User: What surface does this nanobody cover on its target, the bacterial UPF0102 protein U27_02786?

Target: MTQRRIDIGKQGEGLAQEYLRQHDYMIIQKNFRCKAGEIDIIAKDRNVVVFIEVRTQTSNLYGPAYNTVTPSKQKQVKRVALYYISQHNLVNTQFRFDVIGITLNPDTGEHHLDHIQNAF

Starting nanobody: QWQLVESGGGLVQAGGSLRLSCTASGFPFDIPLMGWYRQTAGNEREWVAFILDTGTTGYADSVKGRFTISRDNAKNTVYLQMNSLKPEDTAVYYCATLALAGGLVEQYWGQGTPVTVSS

Backbone model:
Amino acid sequence: MTQRRIDIGKQGEGLAQEYLRQHDYMIIQKNFRCKAGEIDIIAKDRNVVVFIEVRTQTSNLYGPAYNTVTPSKQKQVKRVALYYISQHNLVNTQFRFDVIGITLNPDTGEHHLDHIQNAF
Amino acid sequence: QWQLVESGGGLVQAGGSLRLSCTASGFPFDIPLMGWYRQTAGNEREWVAFILDTGTTGYADSVKGRFTISRDNAKNTVYLQMNSLKPEDTAVYYCATLALAGGLVEQYWGQGTPVTVSS
């Protein structure tokens, strides 16, 4: 991953975090990682634990950013979520999986954000 | 009707080993995670270890390096190899699985298998 792509990804995650705070989410953890993979953001929407995949792109050539979450990635995120739930004993808790898609113009800093709740 | 059936518990001297097994059957869904919890009298159940269908494992700090979890996905069977057992490991060991169903995390338990570690 190039330094430019790393910077773009970090910028997208920052935008997603600010969006979530503005919409009354409480961010519990960022960049949760285990052997099964990673989850970009874990947040709480009232009583619901929300596992969030952030997808950032600088072009719509491959469709909206949220369409880039493959079935394989969805399965990985669900496994990492089960790891997290088990480790933190979050049984009998409501949950969902969301995708935040961000299209970023790196030259101007302008962006478009789509939040897809229950994306998978 | 779903079932989680544990076996392999018993009495063992400190420093000894036991192997627990648990077979899951009758679940209307794939079982991505299986694991073990334990409970001593008067206390809440405590997480011990889990394993994903991919082979990825997690362990409580109190058992790392002594316990090994494994699974046979074709048989929906999970095993817990417990080595270098200590009196503090004395508990009822419960097989468990988690389900992500209808926006809720649900946990399913076996009946438990007792383990006693004597000094």

Advisor: It covers a helical face of the target running from Arg79 to Ser86, the following loop and strand from Val91 to Phe97, and a separate loop at Lys35 and Ala36. The binder's CDR1 and CDR2 lie against the helix, while CDR3 reaches across to the strand. Numbering is sequential along each chain, not an antibody scheme. All structures and effects described here are computed, not measured.

User: Take the starting design as the reference, to be replaced whenever a design ranks higher. Binder Leu98 in CDR3 only grazes target Leu82, Ile85, Ser86 and Val91. What does Leu98→Gln do?

Advisor: The predicted effect is negative, so leucine stays. The complex is not modelled reliably enough to describe the glutamine's contacts. A polar amide may be a poor match for these mostly nonpolar surroundings, at least in this reference.

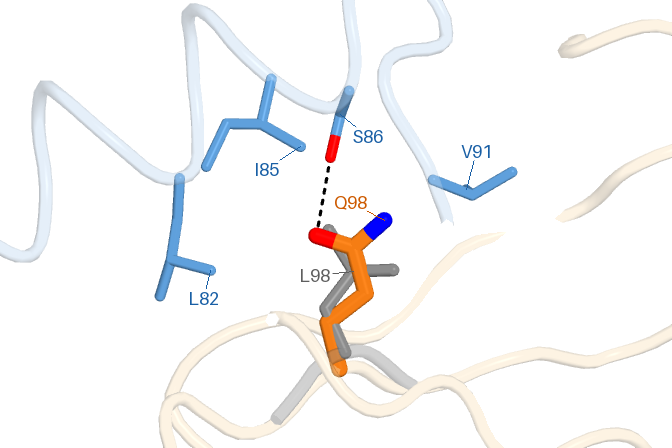
Leu98→Gln, with the old side chain in gray, the new one in orange, and target Leu82, Ile85, Ser86 and Val91 in blue. Only one of the repeated predictions is pictured each time, with dashes for its possible hydrogen bonds; the text follows the consensus of the predictions, so the two can differ.

User: Binder Ala101, also in CDR3, brushes target Phe95. What about Ala101→Tyr?

Advisor: The design ranks about level with the reference and is not kept. Tyrosine makes equally little contact with Phe95, although binder Pro32 now meets target Arg79. The ring apparently finds nothing to fill.

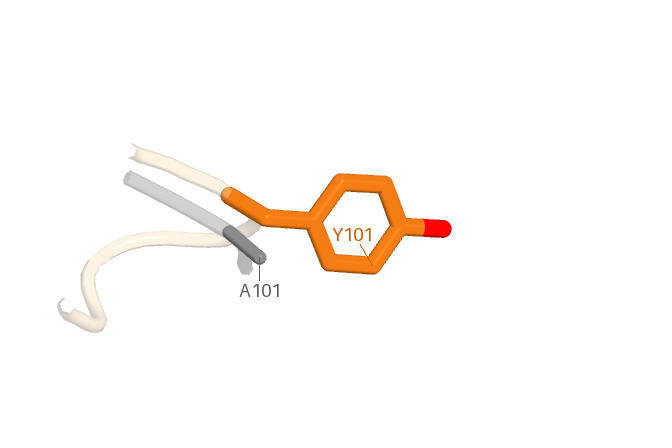
Ala101→Tyr, with no target residue near enough to be drawn.

User: Binder Gln107 in CDR3 rests against target Val91. How does Gln107→Asp fare?

Advisor: It is predicted to be tolerated, with no gain, and the reference stands. Aspartate still rests on Val91, suggesting that this contact can accept a shorter, charged side chain.

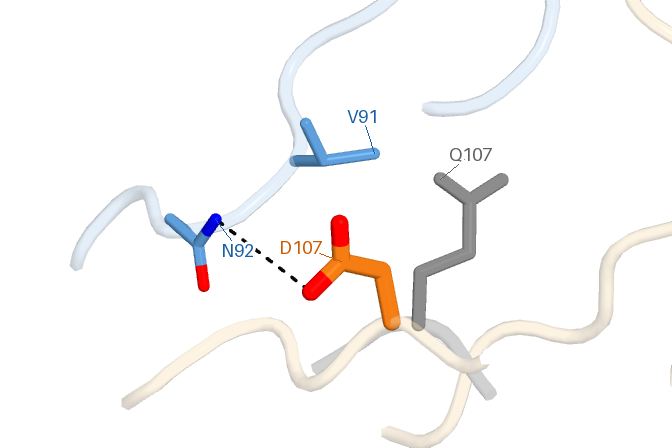
Gln107→Asp beside target Val91 and Asn92.

User: Binder Leu104 in CDR3 lies along target Asn92, Thr93 and Gln94. What follows from Leu104→Arg?

Advisor: This edit is predicted to strengthen binding greatly, and the design becomes the reference. The arginine itself only skims target Gln94 and Phe95, and binder Val105 loses its backbone hydrogen bonds to target Asn92 and Thr93. Elsewhere, binder Trp47 gains a hydrogen bond to the backbone of target Gln87, while binder Leu98 and Leu100 settle against target Val91 and Lys78, respectively. Arginine may suit this polar edge better and let the binder reseat, but its own contacts do not explain the gain.

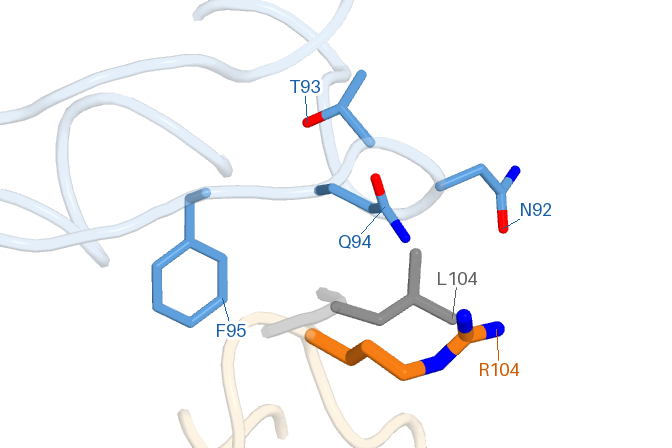
Leu104→Arg beside target Asn92, Thr93, Gln94 and Phe95.

User: Binder Leu100 in CDR3 sits among target Lys78, Leu82, Phe95 and Phe97. What happens with Leu100→Arg?

Advisor: The calculation strongly disfavors it, and leucine is retained. No dependable placement of the binder emerges, so the new contacts are unknown. The likely problem is a positive charge pushed into a hydrophobic patch next to a lysine.

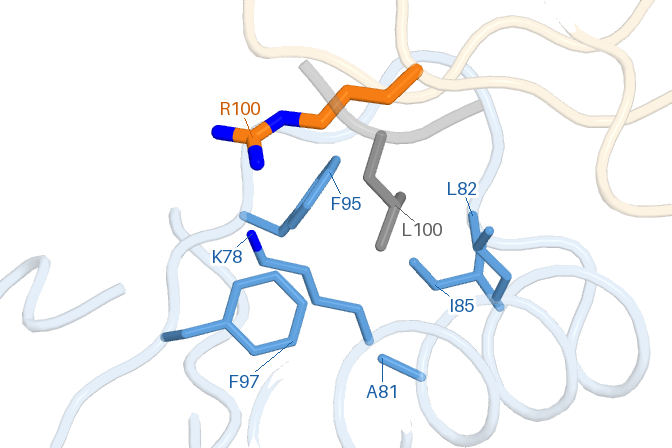
Leu100→Arg among target Lys78, Ala81, Leu82, Ile85, Phe95 and Phe97.

User: In CDR2, binder Phe50 contacts target Tyr83, Ser86 and Gln87. What is the effect of Phe50→Asn?

Advisor: The predicted effect is neutral, leaving the reference unchanged. Asparagine keeps contact with Tyr83 and hydrogen-bonds to Ser86, as does binder Tyr37. Among other shifts, the backbone of binder Thr57 bonds to target Tyr83, while binder Trp47 loses its bond to target Gln87. The polar gains may simply balance the losses.

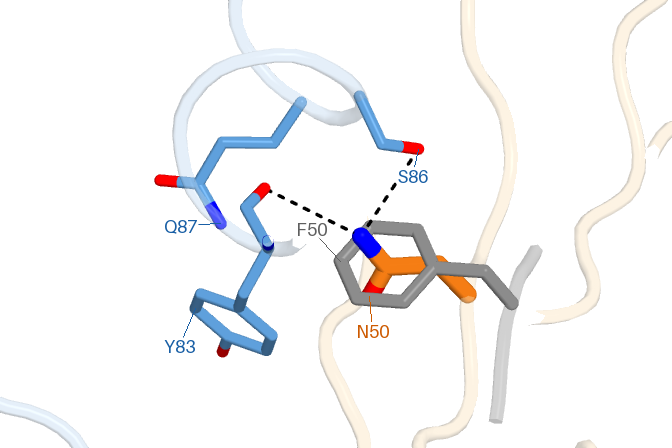
Phe50→Asn facing target Tyr83, Ser86 and Gln87.

User: And Phe50→Ser, replacing the same ring against target Tyr83, Ser86 and Gln87?

Advisor: That design ranks higher and is the new reference, carrying Leu104→Arg/Phe50→Ser. Binder Ser50 and framework Tyr37 both hydrogen-bond to target Ser86, and binder Leu33 closes against it. The backbone of binder Arg45 bonds to target Asn89, though the Trp47 bond to Gln87 is again lost. Since asparagine also bonds to Ser86, serine's advantage may come from its smaller size, which could let the helix approach the framework.

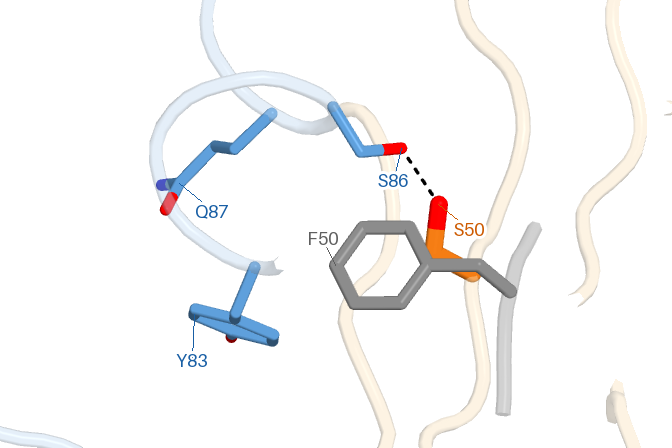
Phe50→Ser facing target Tyr83, Ser86 and Gln87.

User: Binder Thr54 in CDR2 is in faint contact with target Ala36. What does Thr54→Val do?

Advisor: The ranking hardly moves, so threonine stays. Valine leans on target Arg79, a contact that seems to add little.

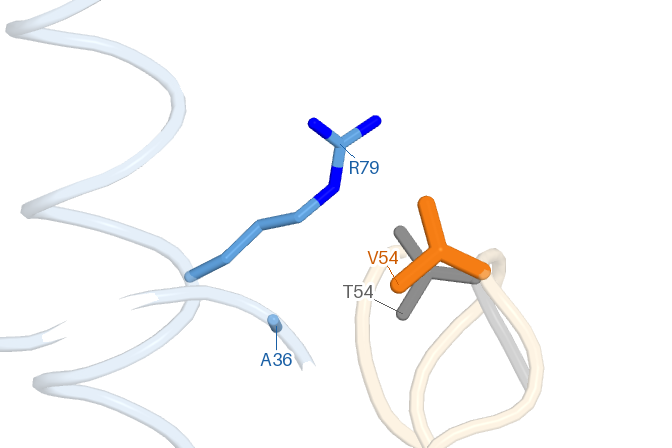
Thr54→Val near target Ala36 and Arg79.

User: Binder Leu98 now presses against target Ser86 and Val91. How does Leu98→Gln fare in this reference?

Advisor: Here it is predicted to be tolerated, though it is not adopted. Glutamine keeps the Ser86 contact, but both it and binder Val105 let go of target Val91. Among other changes, binder Leu33 and Tyr37 gain contacts with target Tyr83 and Asn89, and Val105 regains its backbone bond to target Thr93. These may compensate, showing how an edit's cost can depend on the surrounding sequence.

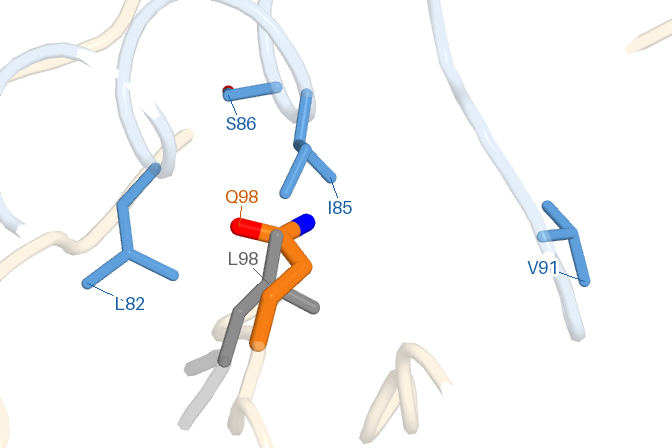
Leu98→Gln beside target Leu82, Ile85, Ser86 and Val91.

User: Binder Ala99 in CDR3 just reaches target Leu82. What about Ala99→Thr?

Advisor: The calculation neither favors nor disfavors it, and alanine remains. Threonine's contact with Leu82 is just as slight, so the added bulk probably goes unused. Binder Arg45 loses its bond to target Asn89 at no evident cost.

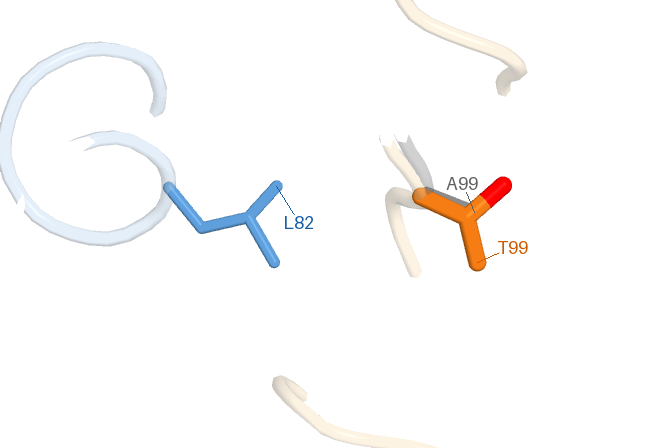
Ala99→Thr next to target Leu82.

User: With binder Leu98 against target Ser86 and Val91, what does Leu98→Thr do?

Advisor: It is predicted to weaken binding and is dropped. Threonine touches target Leu82 instead. Binder Val105 comes off target Val91, and binder Gln107 loses its hydrogen bonds to target Asn92 and the Val91 backbone. The short, branched side chain may fail to support CDR3 against this loop, where the longer glutamine can suffice in the same reference.

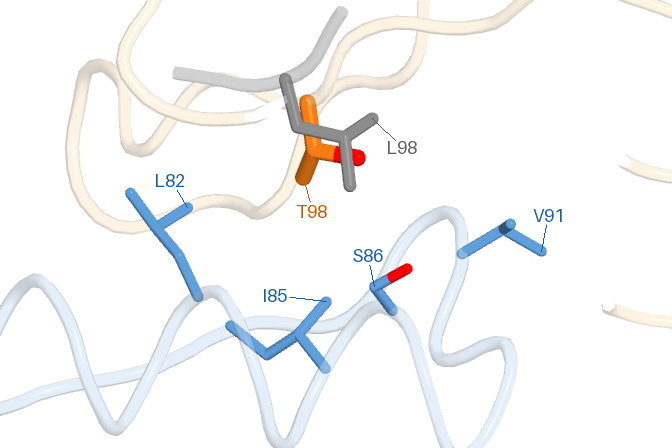
Leu98→Thr beside target Leu82, Ile85, Ser86 and Val91.

User: The backbone of binder Thr57 in CDR2 hydrogen-bonds to target Tyr83. How does Thr57→Ile compare?

Advisor: It ranks about the same and is not carried forward. The bond disappears and isoleucine only grazes Tyr83, which suggests that this bond contributes little.

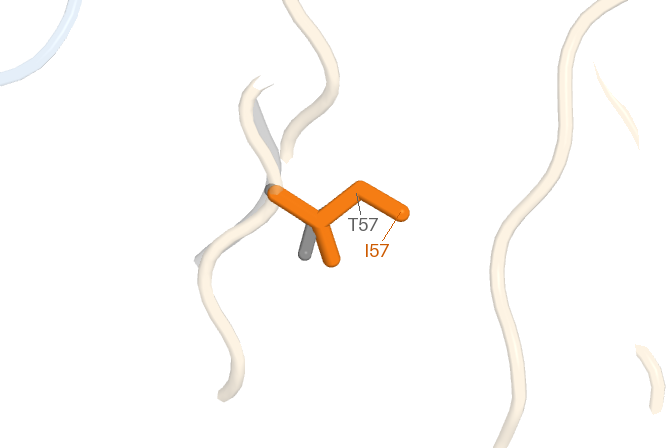
Thr57→Ile, with no target residue close enough to appear.

User: Binder Asp53 in CDR2 lies against target Arg79 and forms a salt bridge with it. What happens with Asp53→Tyr?

Advisor: Predicted binding is essentially unchanged, and the reference holds. Tyrosine makes no consistent contact with the target. The salt bridge thus looks dispensable, perhaps because water competes well for charges on a surface.

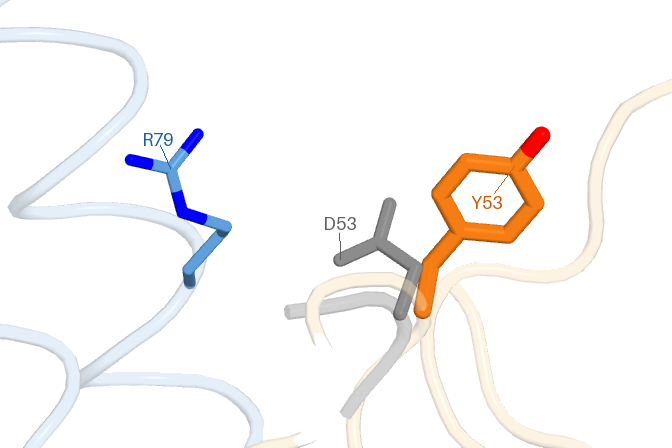
Asp53→Tyr near target Arg79.

User: Binder Thr56 in CDR2 touches target Cys34, Lys35 and Tyr83 and hydrogen-bonds to the backbone of target Ala36. What about Thr56→Ile?

Advisor: This edit is predicted to be tolerated but is not kept. Isoleucine rests on Lys35 and Ala36 without the hydrogen bond, and binder Trp47 picks up target Tyr83. Nonpolar contact may make up for the missing hydroxyl.

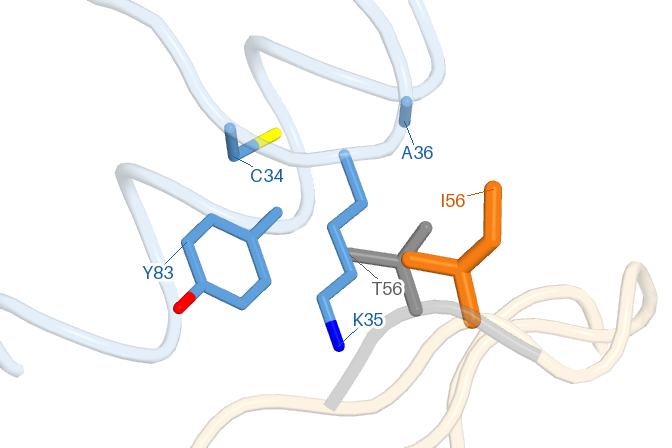
Thr56→Ile among target Cys34, Lys35, Ala36 and Tyr83.

User: Binder Gly58 in CDR2 lightly contacts target Tyr83. What does Gly58→Glu do?

Advisor: The design ranks lower, so glycine stays. Glutamate lies against target Lys35 and Tyr83 and hydrogen-bonds to the Lys35 backbone. However, binder Trp47 loses a hydrogen bond to target Ser86, and binder Leu98 and Val105 both leave target Val91. The added side chain plausibly tilts the binder, gaining local contacts at the expense of more useful ones.

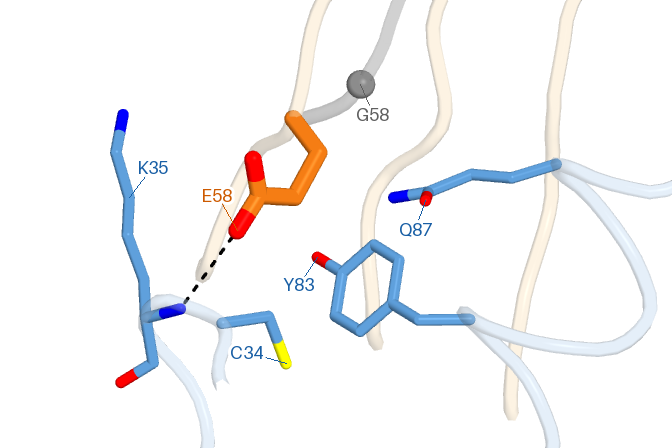
Gly58→Glu near target Cys34, Lys35, Tyr83 and Gln87.

User: Binder Leu100 still contacts target Lys78, Leu82, Phe95 and Phe97. How does Leu100→Gln fare?

Advisor: It is predicted to be damaging, and the reference is unchanged. Glutamine keeps only Lys78. Binder Gly103 loses its backbone hydrogen bond with target Phe95, and binder Leu98 and Val105 lose target Val91. Together with the arginine result, this suggests that the patch needs a hydrophobic side chain, since even an uncharged polar one is disfavored.

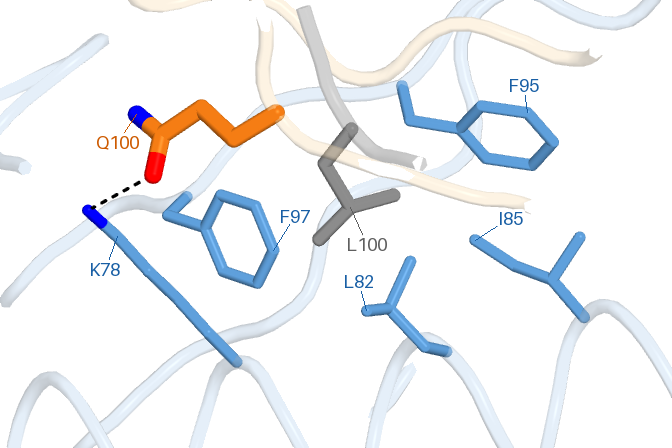
Leu100→Gln among target Lys78, Leu82, Ile85, Phe95 and Phe97.

User: Binder Met34 in CDR1 has no persistent contact with the target. What is the effect of Met34→Thr?

Advisor: The predicted effect is positive, and this design becomes the reference. Threonine has no persistent target contact either, so the contacts do not explain the result. An indirect effect on how the binder's loops sit is possible.

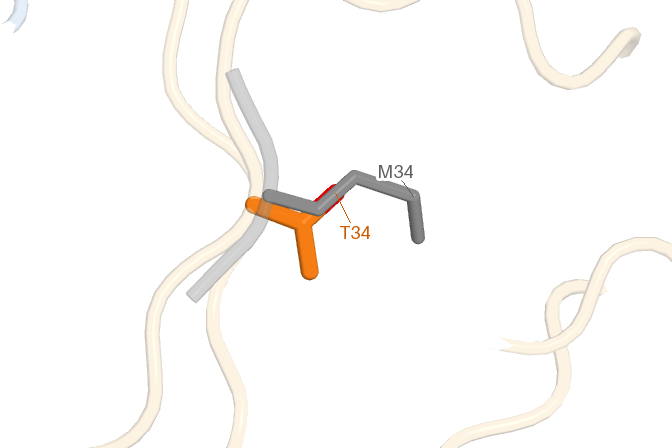
Met34→Thr, with no target residue near enough to be shown.

User: Which design is best overall?

Advisor: The one carrying Met34→Thr/Phe50→Ser/Leu104→Arg ranks far higher than the start, and its interface is predicted with confidence.

Its sequence: QWQLVESGGGLVQAGGSLRLSCTASGFPFDIPLTGWYRQTAGNEREWVASILDTGTTGYADSVKGRFTISRDNAKNTVYLQMNSLKPEDTAVYYCATLALAGGRVEQYWGQGTPVTVSS

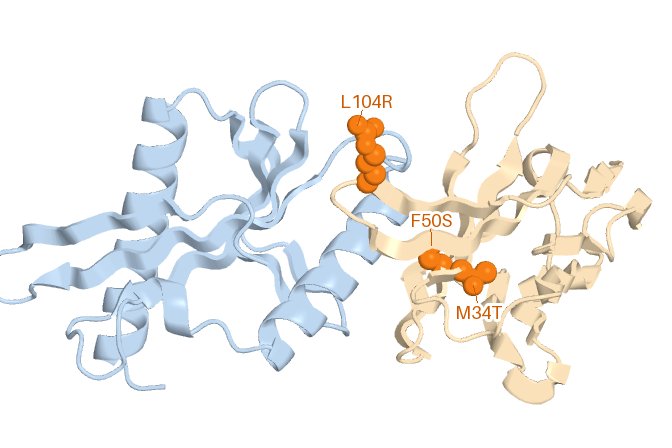
The whole final complex, with the target in pale blue, the binder in pale orange, and the side chains from Met34→Thr/Phe50→Ser/Leu104→Arg as orange spheres.

User: What does this target want from a binder?

Advisor: The predictions favor a hydrophobic CDR3 face over target Leu82, Ile85, Val91, Phe95 and Phe97. Binder Leu100 is the clearest requirement, supported by Leu98, where glutamine is tolerated in only one of two backgrounds. Binder Val105 and the backbone bond from Gly103 to target Phe95 complete this face in the model, although neither position is tested by an edit.

Around target Ser86, the calculation favors a small polar side chain at binder position 50, with Leu33, Tyr37 and Trp47 meeting the helix alongside it. It also prefers arginine to leucine at binder position 104, beside target Gln94, and threonine to methionine at position 34, both possibly for indirect reasons. The edits at binder positions 53, 54, 56, 57, 99, 101 and 107 make little difference.

The predictions argue against a polar or charged side chain at binder position 100, shortening Leu98 to threonine, and replacing Gly58 with glutamate. Several disfavored designs lose contact with target Val91, as does one tolerated design, so that loss is a warning sign to weigh against any contacts gained elsewhere.